# Mutating a nanobody against an acetolactate synthase small subunit

A glutamine, sitting beside a leucine on a loop, is the landmark of this site on the small subunit of Kytococcus acetolactate synthase. The structures and binding outcomes below were all predicted by computer, and none was measured.

Target (possibly just one domain of the protein): MKRHALSVTAENHPGVLTKVCGLFATRDANIQYLAAAPTLQKGVSHMTIVVRANDQFDVEDLITHVEQVPHVVAVEAIDDVDAVATELQTTADRAPRTVGSLTQRAF

Starting nanobody: QVQLVESGGGLVQAGDSLRLSCAASGRTDSVYNMGWFRQAPGKERERVASILLITGLIDYADSVKGRFTISRDNAKRTLYLQMNTLKPEDTAVYYCAALAHFGNIYWGQGTQVTVSS

Folding the sequences together gives this model.
Amino acid sequence: MKRHALSVTAENHPGVLTKVCGLFATRDANIQYLAAAPTLQKGVSHMTIVVRANDQFDVEDLITHVEQVPHVVAVEAIDDVDAVATELQTTADRAPRTVGSLTQRAF
Amino acid sequence: QVQLVESGGGLVQAGDSLRLSCAASGRTDSVYNMGWFRQAPGKERERVASILLITGLIDYADSVKGRFTISRDNAKRTLYLQMNTLKPEDTAVYYCAALAHFGNIYWGQGTQVTVSS
Repeated sequence: MKRHALSVTAENHPGVLTKVCGLFATRDANIQYLAAAPTLQKGVSHMTIVVRANDQFDVEDLITHVEQVPHVVAVEAIDDVDAVATELQTTADRAPRTVGSLTQRAF
Repeated sequence: QVQLVESGGGLVQAGDSLRLSCAASGRTDSVYNMGWFRQAPGKERERVASILLITGLIDYADSVKGRFTISRDNAKRTLYLQMNTLKPEDTAVYYCAALAHFGNIYWGQGTQVTVSS
């Protein structure tokens, strides 16, 4: 099992997150971490998603399909997955907030 | 993880121009959004301009639209704010901001801009 990390930027619209998450599920990729927050641009949000998947998983195929979801404006693979996953776990463990909540510390 | 240093502030006359710079260092590969904010004495910090780095999408506050221009030099890891036709109302401390993975936001120390009469 390997981990993959994606950076997804999208316009705020109902159902975008659901469609993106569904693409992982159809490929047997288990979401280990998900963080979503508003960006500095009005009406635009950013998601960081870390998944665990088997050796059959094709991250490039996933990126292609996520890019086609309406309102998604950019998708990138994050190269240093272990650093990203460690930072997400550390934030979740220390933060005085509910698990999975968006964090906006200076808006 | 990300350090931001602003420069270019100063005291100028109404109608003058200034160019602010923000040098970014550290783990800048995780930054996806940058912007300029300002805070006048006794007021809340407000967004001035922002740029989404992946797409180049730019947003300006209405009060600066047409007078200020945000830009970036990716090779030098520097964010700019060109401020033209400055008004006394633009007097504030200007802050550079960077938004990284997980919604983490980093701030610079600020640079003072004072616009007289």

Numbering runs sequentially along each chain, with no antibody scheme. In the starting model, the binder's CDR1 and CDR2 met the target loop around Leu40 and Gln41, while CDR3 reached a helix carrying Glu87. Every mutation was made in the binder and judged against the baseline, meaning the best design up to that point.

## Y32S and G103K

Against the baseline, the Y32S/G103K mutant lost heavily on predicted affinity. Tyr32 in CDR1 had rested against target His46, and Gly103 in CDR3 had grazed Ala37. Neither replacement held a steady contact, and the pose shifted. Losing the aromatic ring may have hurt, but the two effects could not be separated.

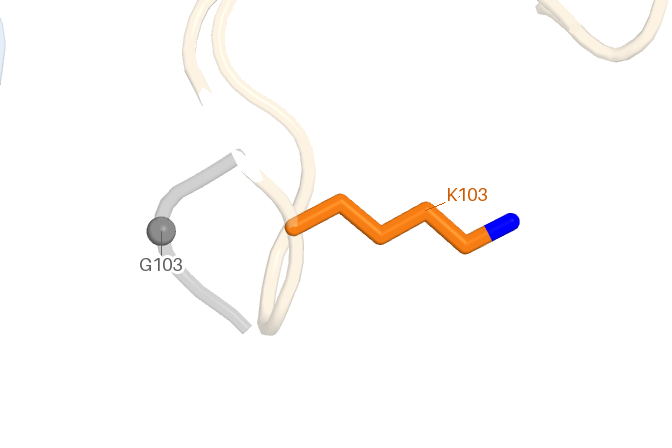
G103K with the old binder laid onto the new pose; close-ups show old side chains gray, new ones orange and target residues blue, though none was near enough to draw here. These views use one predicted model apiece and draw its polar contacts as dashes; some don't hold up in repeat predictions, and the text doesn't count them.

## I54L and G103H

With I54L and G103H, predicted binding went up, and this became the baseline. In a shifted pose, His103 lay against the target's Ala35, Ala36 and Ala37, and both touched and hydrogen-bonded to His46. The backbone of binder His101 gained a hydrogen bond to Thr48, while Asn104 lost its bond to Glu87.

Leu54 in CDR2 kept contact with target Glu76 but gave up Ala74. Histidine's flat, polar ring looked the likelier contributor, though neither mutation was tested alone.

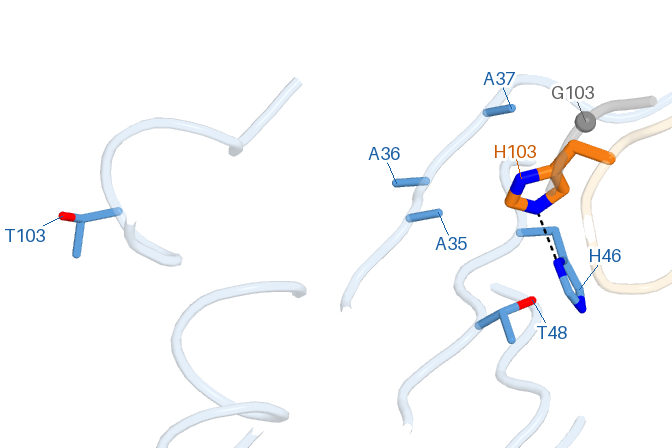
G103H with target Ala35, Ala36, Ala37, His46, Thr48 and Thr103.

## T55V

T55V left predicted binding flat, and the baseline stood. Threonine and valine at this CDR2 position both only brushed target Val73 and Ala74, so swapping a hydroxyl for a methyl probably had little to act on.

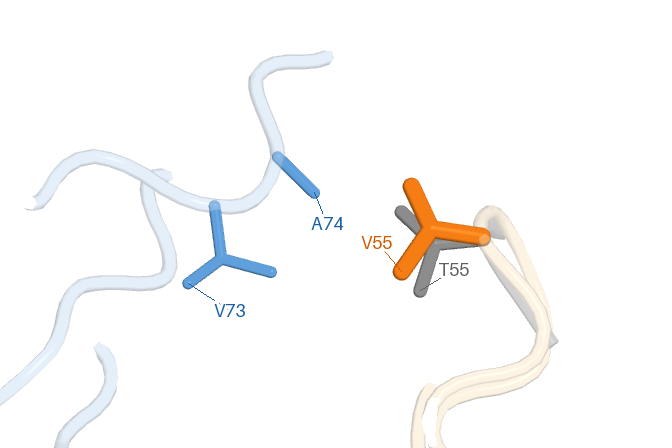
T55V beside target Val73 and Ala74.

## I51L and F102K

The predicted effect of I51L with F102K was detrimental. Position 51 in CDR2 kept its backbone hydrogen bond to target Gln41. Lys102 in CDR3 lay against Glu87, as phenylalanine had, but formed no salt bridge despite the opposite charges. The contacts did not explain the loss.

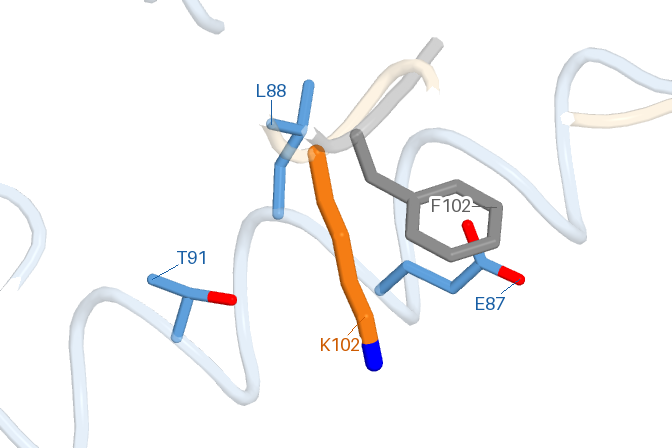
F102K with target Glu87, Leu88 and Thr91.

## G35N

Introducing G35N gave far looser predicted binding. Gly35 in CDR1 had just touched target Leu40, and the mutant had no reliable pose. Having no side chain, glycine may have left room that the leucine needed.

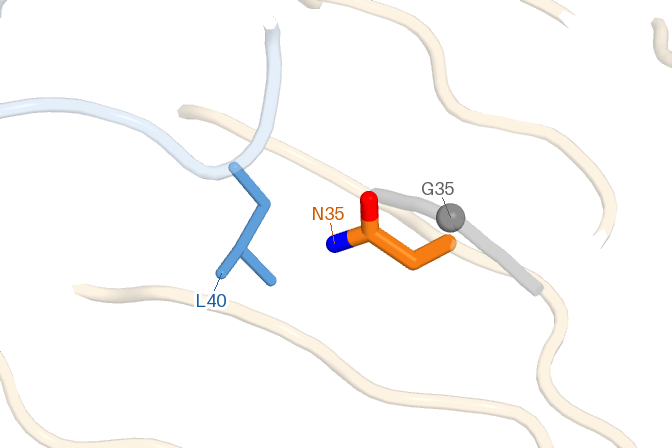
G35N near target Leu40.

## Y32G and L57I

The Y32G/L57I mutant fell behind the baseline on predicted affinity. Glycine gave up Tyr32's contact with target His46, whereas Ile57 in CDR2 preserved the backbone hydrogen bond to Gln41. The missing ring was again a suspect, though the change was not isolated.

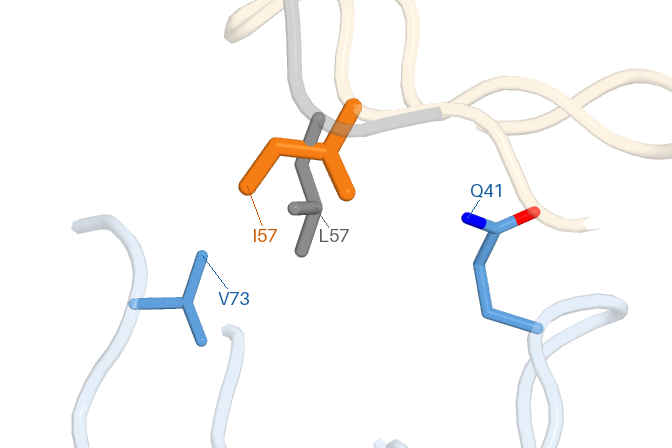
L57I with target Gln41 and Val73.

## N33R

With N33R, predicted binding dropped sharply. Asn33 in CDR1 had nestled against target Leu40 while hydrogen-bonding to its backbone and to Gln41. Arginine yielded no dependable pose, perhaps because its long, charged side chain could not fit where the compact amide had.

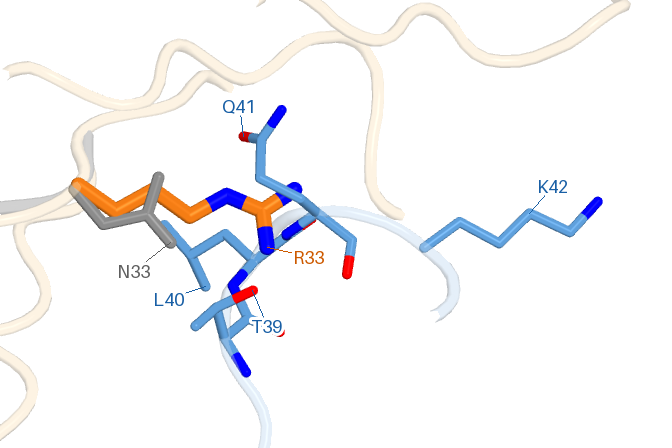
N33R laid onto the earlier pose, with target Thr39, Leu40, Gln41 and Lys42.

## Y32F

Y32F moved predicted binding up and was carried forward. Phe32 kept the contact with target His46 and added Thr39. The only chemical difference was the missing hydroxyl, which suggested that a plain hydrophobic ring settled better between those residues.

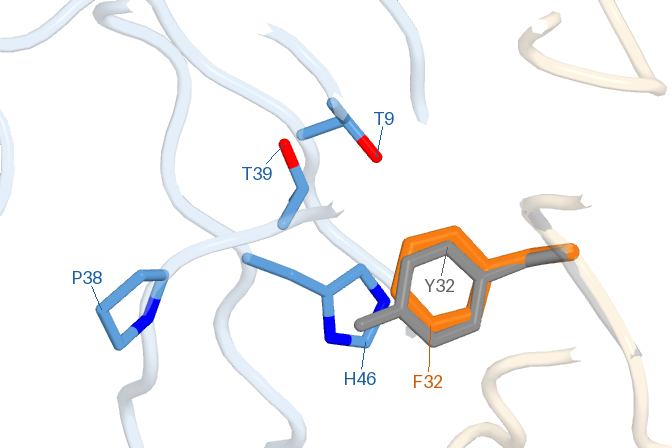
Y32F among target Thr9, Pro38, Thr39 and His46.

## S50Q and L99F

Together, S50Q and L99F were strongly detrimental to predicted affinity. Ser50 in CDR2 had hydrogen-bonded to target Gln41 and the Leu40 backbone, while Leu99 in CDR3 had pressed against Thr39 and Leu40. No trustworthy pose emerged. Both replacements were larger, so either could have crowded the loop.

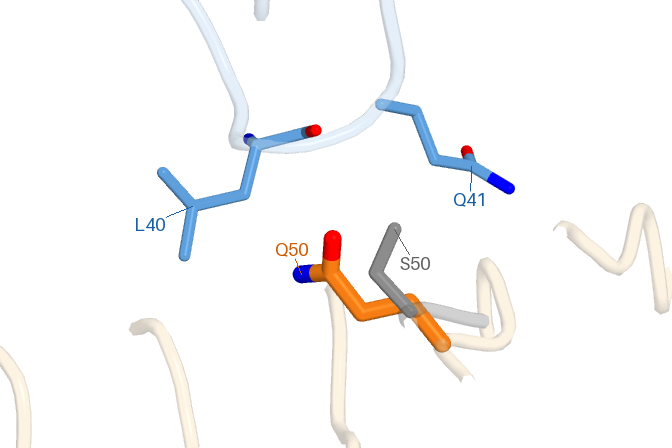
S50Q beside target Leu40 and Gln41.

## N33F

Introducing N33F loosened predicted binding greatly and left the pose uncertain. Phenylalanine's side chain cannot make Asn33's hydrogen bonds to the target's Leu40 backbone and Gln41, and its bulk may have added to the problem.

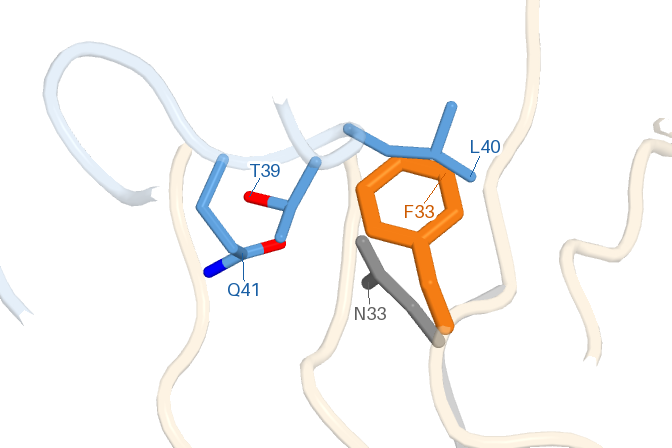
N33F laid onto the earlier pose, with target Thr39, Leu40 and Gln41.

## N33S

The N33S mutant trailed the baseline badly on predicted affinity. Serine only skimmed target Leu40 and made neither of asparagine's hydrogen bonds. Binder Ile51 also lost its bond to Gln41, and Asp59 its bond to the Lys42 backbone. Being small and polar was apparently not enough without the amide's reach and geometry.

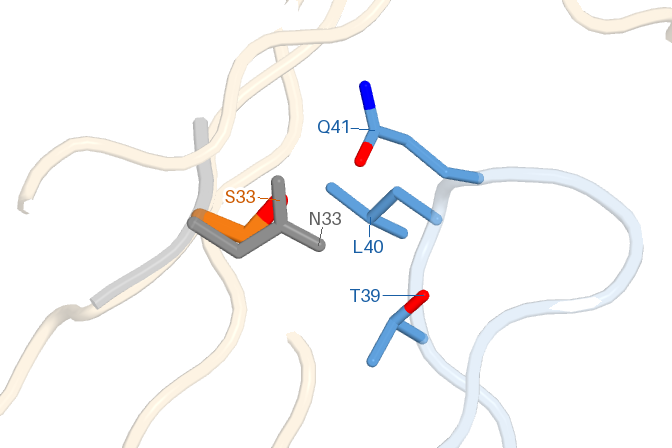
N33S with target Thr39, Leu40 and Gln41.

## F32Y and D59E

With F32Y and D59E, predicted binding went down. Restoring tyrosine removed the contact with target Thr39, consistent with the earlier Y32F result. Glu59 in CDR2 kept the hydrogen bond to the Lys42 backbone and touched Gln41, but binder Arg47 now sat near the like-charged Lys42. Either change could have contributed.

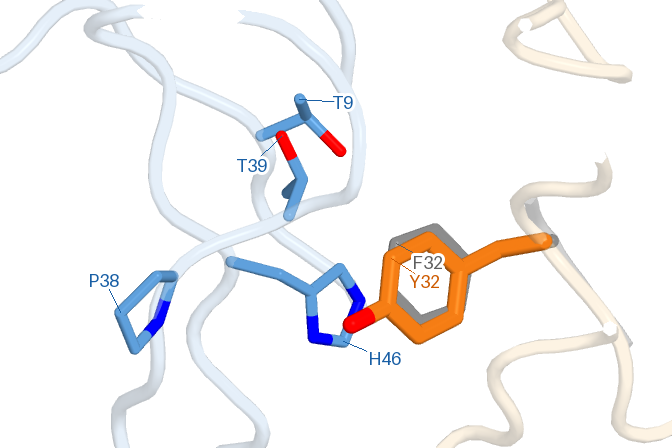
F32Y with target Thr9, Pro38, Thr39 and His46.

## L57W

L57W left predicted binding about level and was not kept. Tryptophan retained the backbone hydrogen bond to target Gln41 and added contact with Val73. A backbone bond can survive very different side chains, which may explain the tolerance, but the extra contact brought no clear gain.

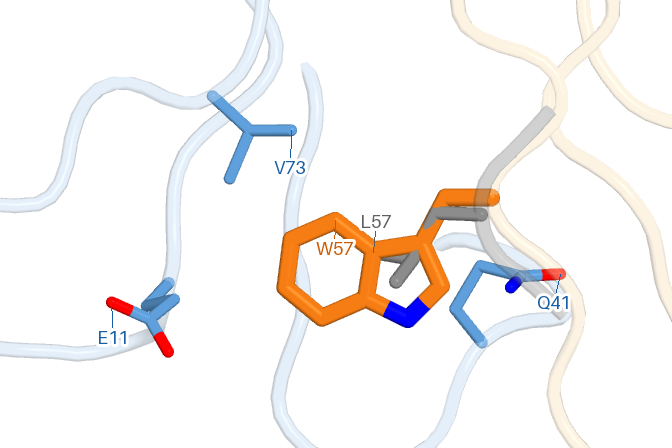
L57W with target Glu11, Gln41 and Val73.

## S50D and D59F

The expected effect of S50D with D59F on affinity was severely detrimental. Asp50 still bonded to target Gln41 but no longer to the Leu40 backbone, and Phe59 traded the Lys42 backbone bond for contact with Gln41. Binder Asn33 and Ile51 lost their Gln41 bonds too. A new bond from binder Arg47 to the Leu40 backbone apparently could not make up for the disrupted network.

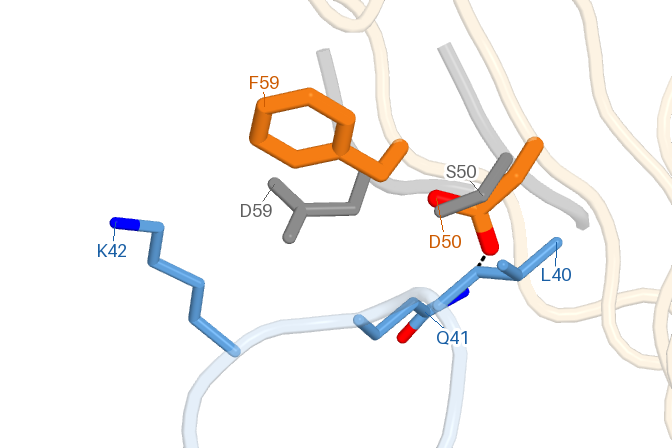
S50D and D59F with target Leu40, Gln41 and Lys42.

## N33H and I51V

Introducing N33H and I51V gave looser predicted binding. His33 lay along target Thr39, Leu40 and Gln41, keeping the hydrogen bond to the Leu40 backbone but not the one to Gln41. Val51 had no steady contact, and binder Ser50 lost its hydrogen bonds to the loop. Histidine seemed only a partial stand-in for asparagine, though valine may have shared the blame.

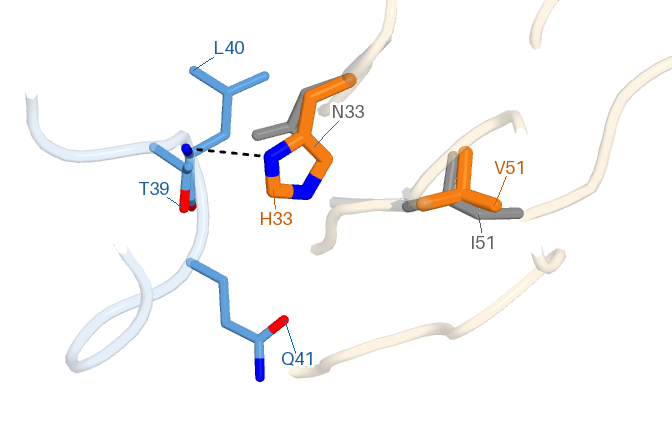
N33H and I51V with target Thr39, Leu40 and Gln41.

## F102A

The F102A mutant beat the baseline on predicted affinity and replaced it. Phe102 had contacted target Glu87, while the much smaller alanine contacted both Glu87 and Leu88. Removing bulk plausibly let CDR3 sit closer to the helix, something the long lysine tried earlier would not have offered.

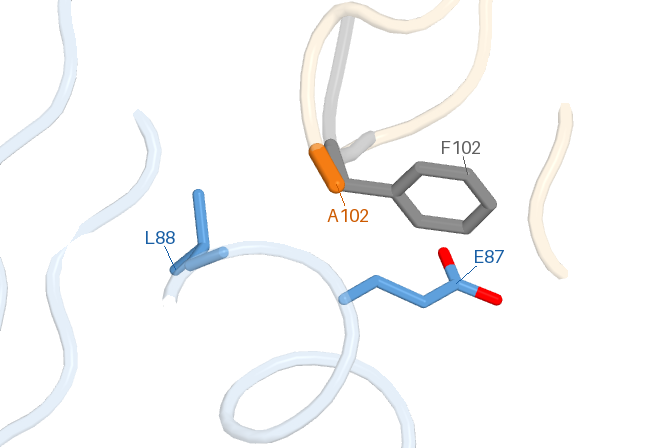
F102A against target Glu87 and Leu88.

## T55V with Ala102 in place

With T55V on this baseline, predicted binding stayed put, so Thr55 remained. Valine turned a glancing touch on target Ala74 into a firmer contact, while binder Arg27 lost a salt bridge to Glu87. These may have offset each other, or neither may have mattered much.

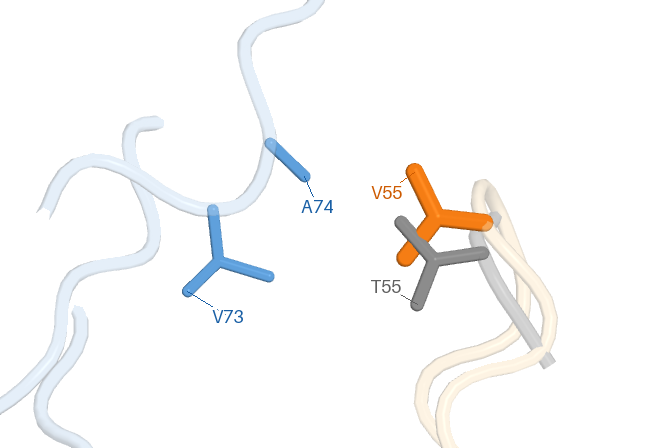
T55V near target Val73 and Ala74.

## G35D

G35D sent predicted binding far down. Aspartate pressed on target Leu40, which glycine had scarcely reached. Meanwhile, binder Asn33 and Ile51 lost their hydrogen bonds to Gln41, and Ser50 lost its bond to the Leu40 backbone. As with asparagine here, an added polar side chain probably kept the loop from seating properly.

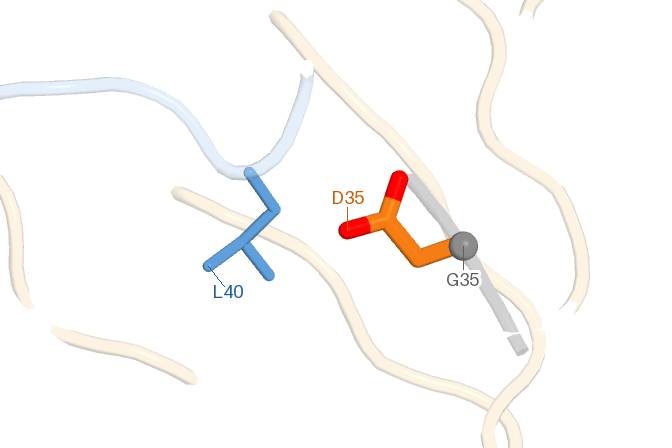
G35D against target Leu40.

## What this target wants from a binder

The best design carried Y32F, I54L, F102A and G103H. Its modelled interface was confident, and it was predicted to bind far better than the starting nanobody.

Final sequence: QVQLVESGGGLVQAGDSLRLSCAASGRTDSVFNMGWFRQAPGKERERVASILLLTGLIDYADSVKGRFTISRDNAKRTLYLQMNTLKPEDTAVYYCAALAHAHNIYWGQGTQVTVSS

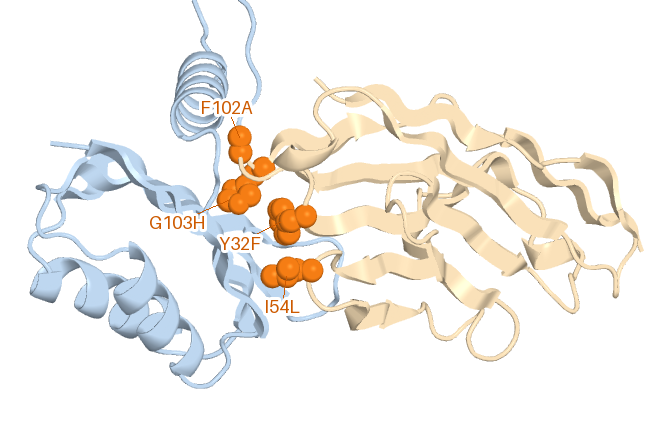
The final complex, with the target pale blue, the binder pale orange and side chains that differ from the start as orange spheres.

Above all, the predictions favored a close fit around the target's Leu40 and Gln41 loop. Binder Asn33 and Ser50 supplied compact hydrogen-bonding side chains, Phe37 and Leu99 provided hydrophobic contact with Leu40, and Gly35 appeared to leave it room. The backbones of Ile51 and Leu57 held Gln41, while Asp59 reached the Lys42 backbone.

Around that core, they favored a hydroxyl-free aromatic ring at binder position 32, against Thr39 and His46, and a small residue at 102, against Glu87 and Leu88. Histidine at 103 fitted along the Ala35 to Ala37 strand and His46, though its benefit was only seen together with Leu54. Binder Arg27 formed salt bridges with Asp80 and Glu87 but was never mutated. Positions 55 and 57 tolerated valine and tryptophan, respectively, without gain.

The predictions argued against replacing Asn33, adding a polar side chain at 35 and, on evidence from paired mutations only, enlarging Ser50 or removing the ring at 32. Extra contact with the loop did not pay when it came at the cost of the hydrogen bonds holding it.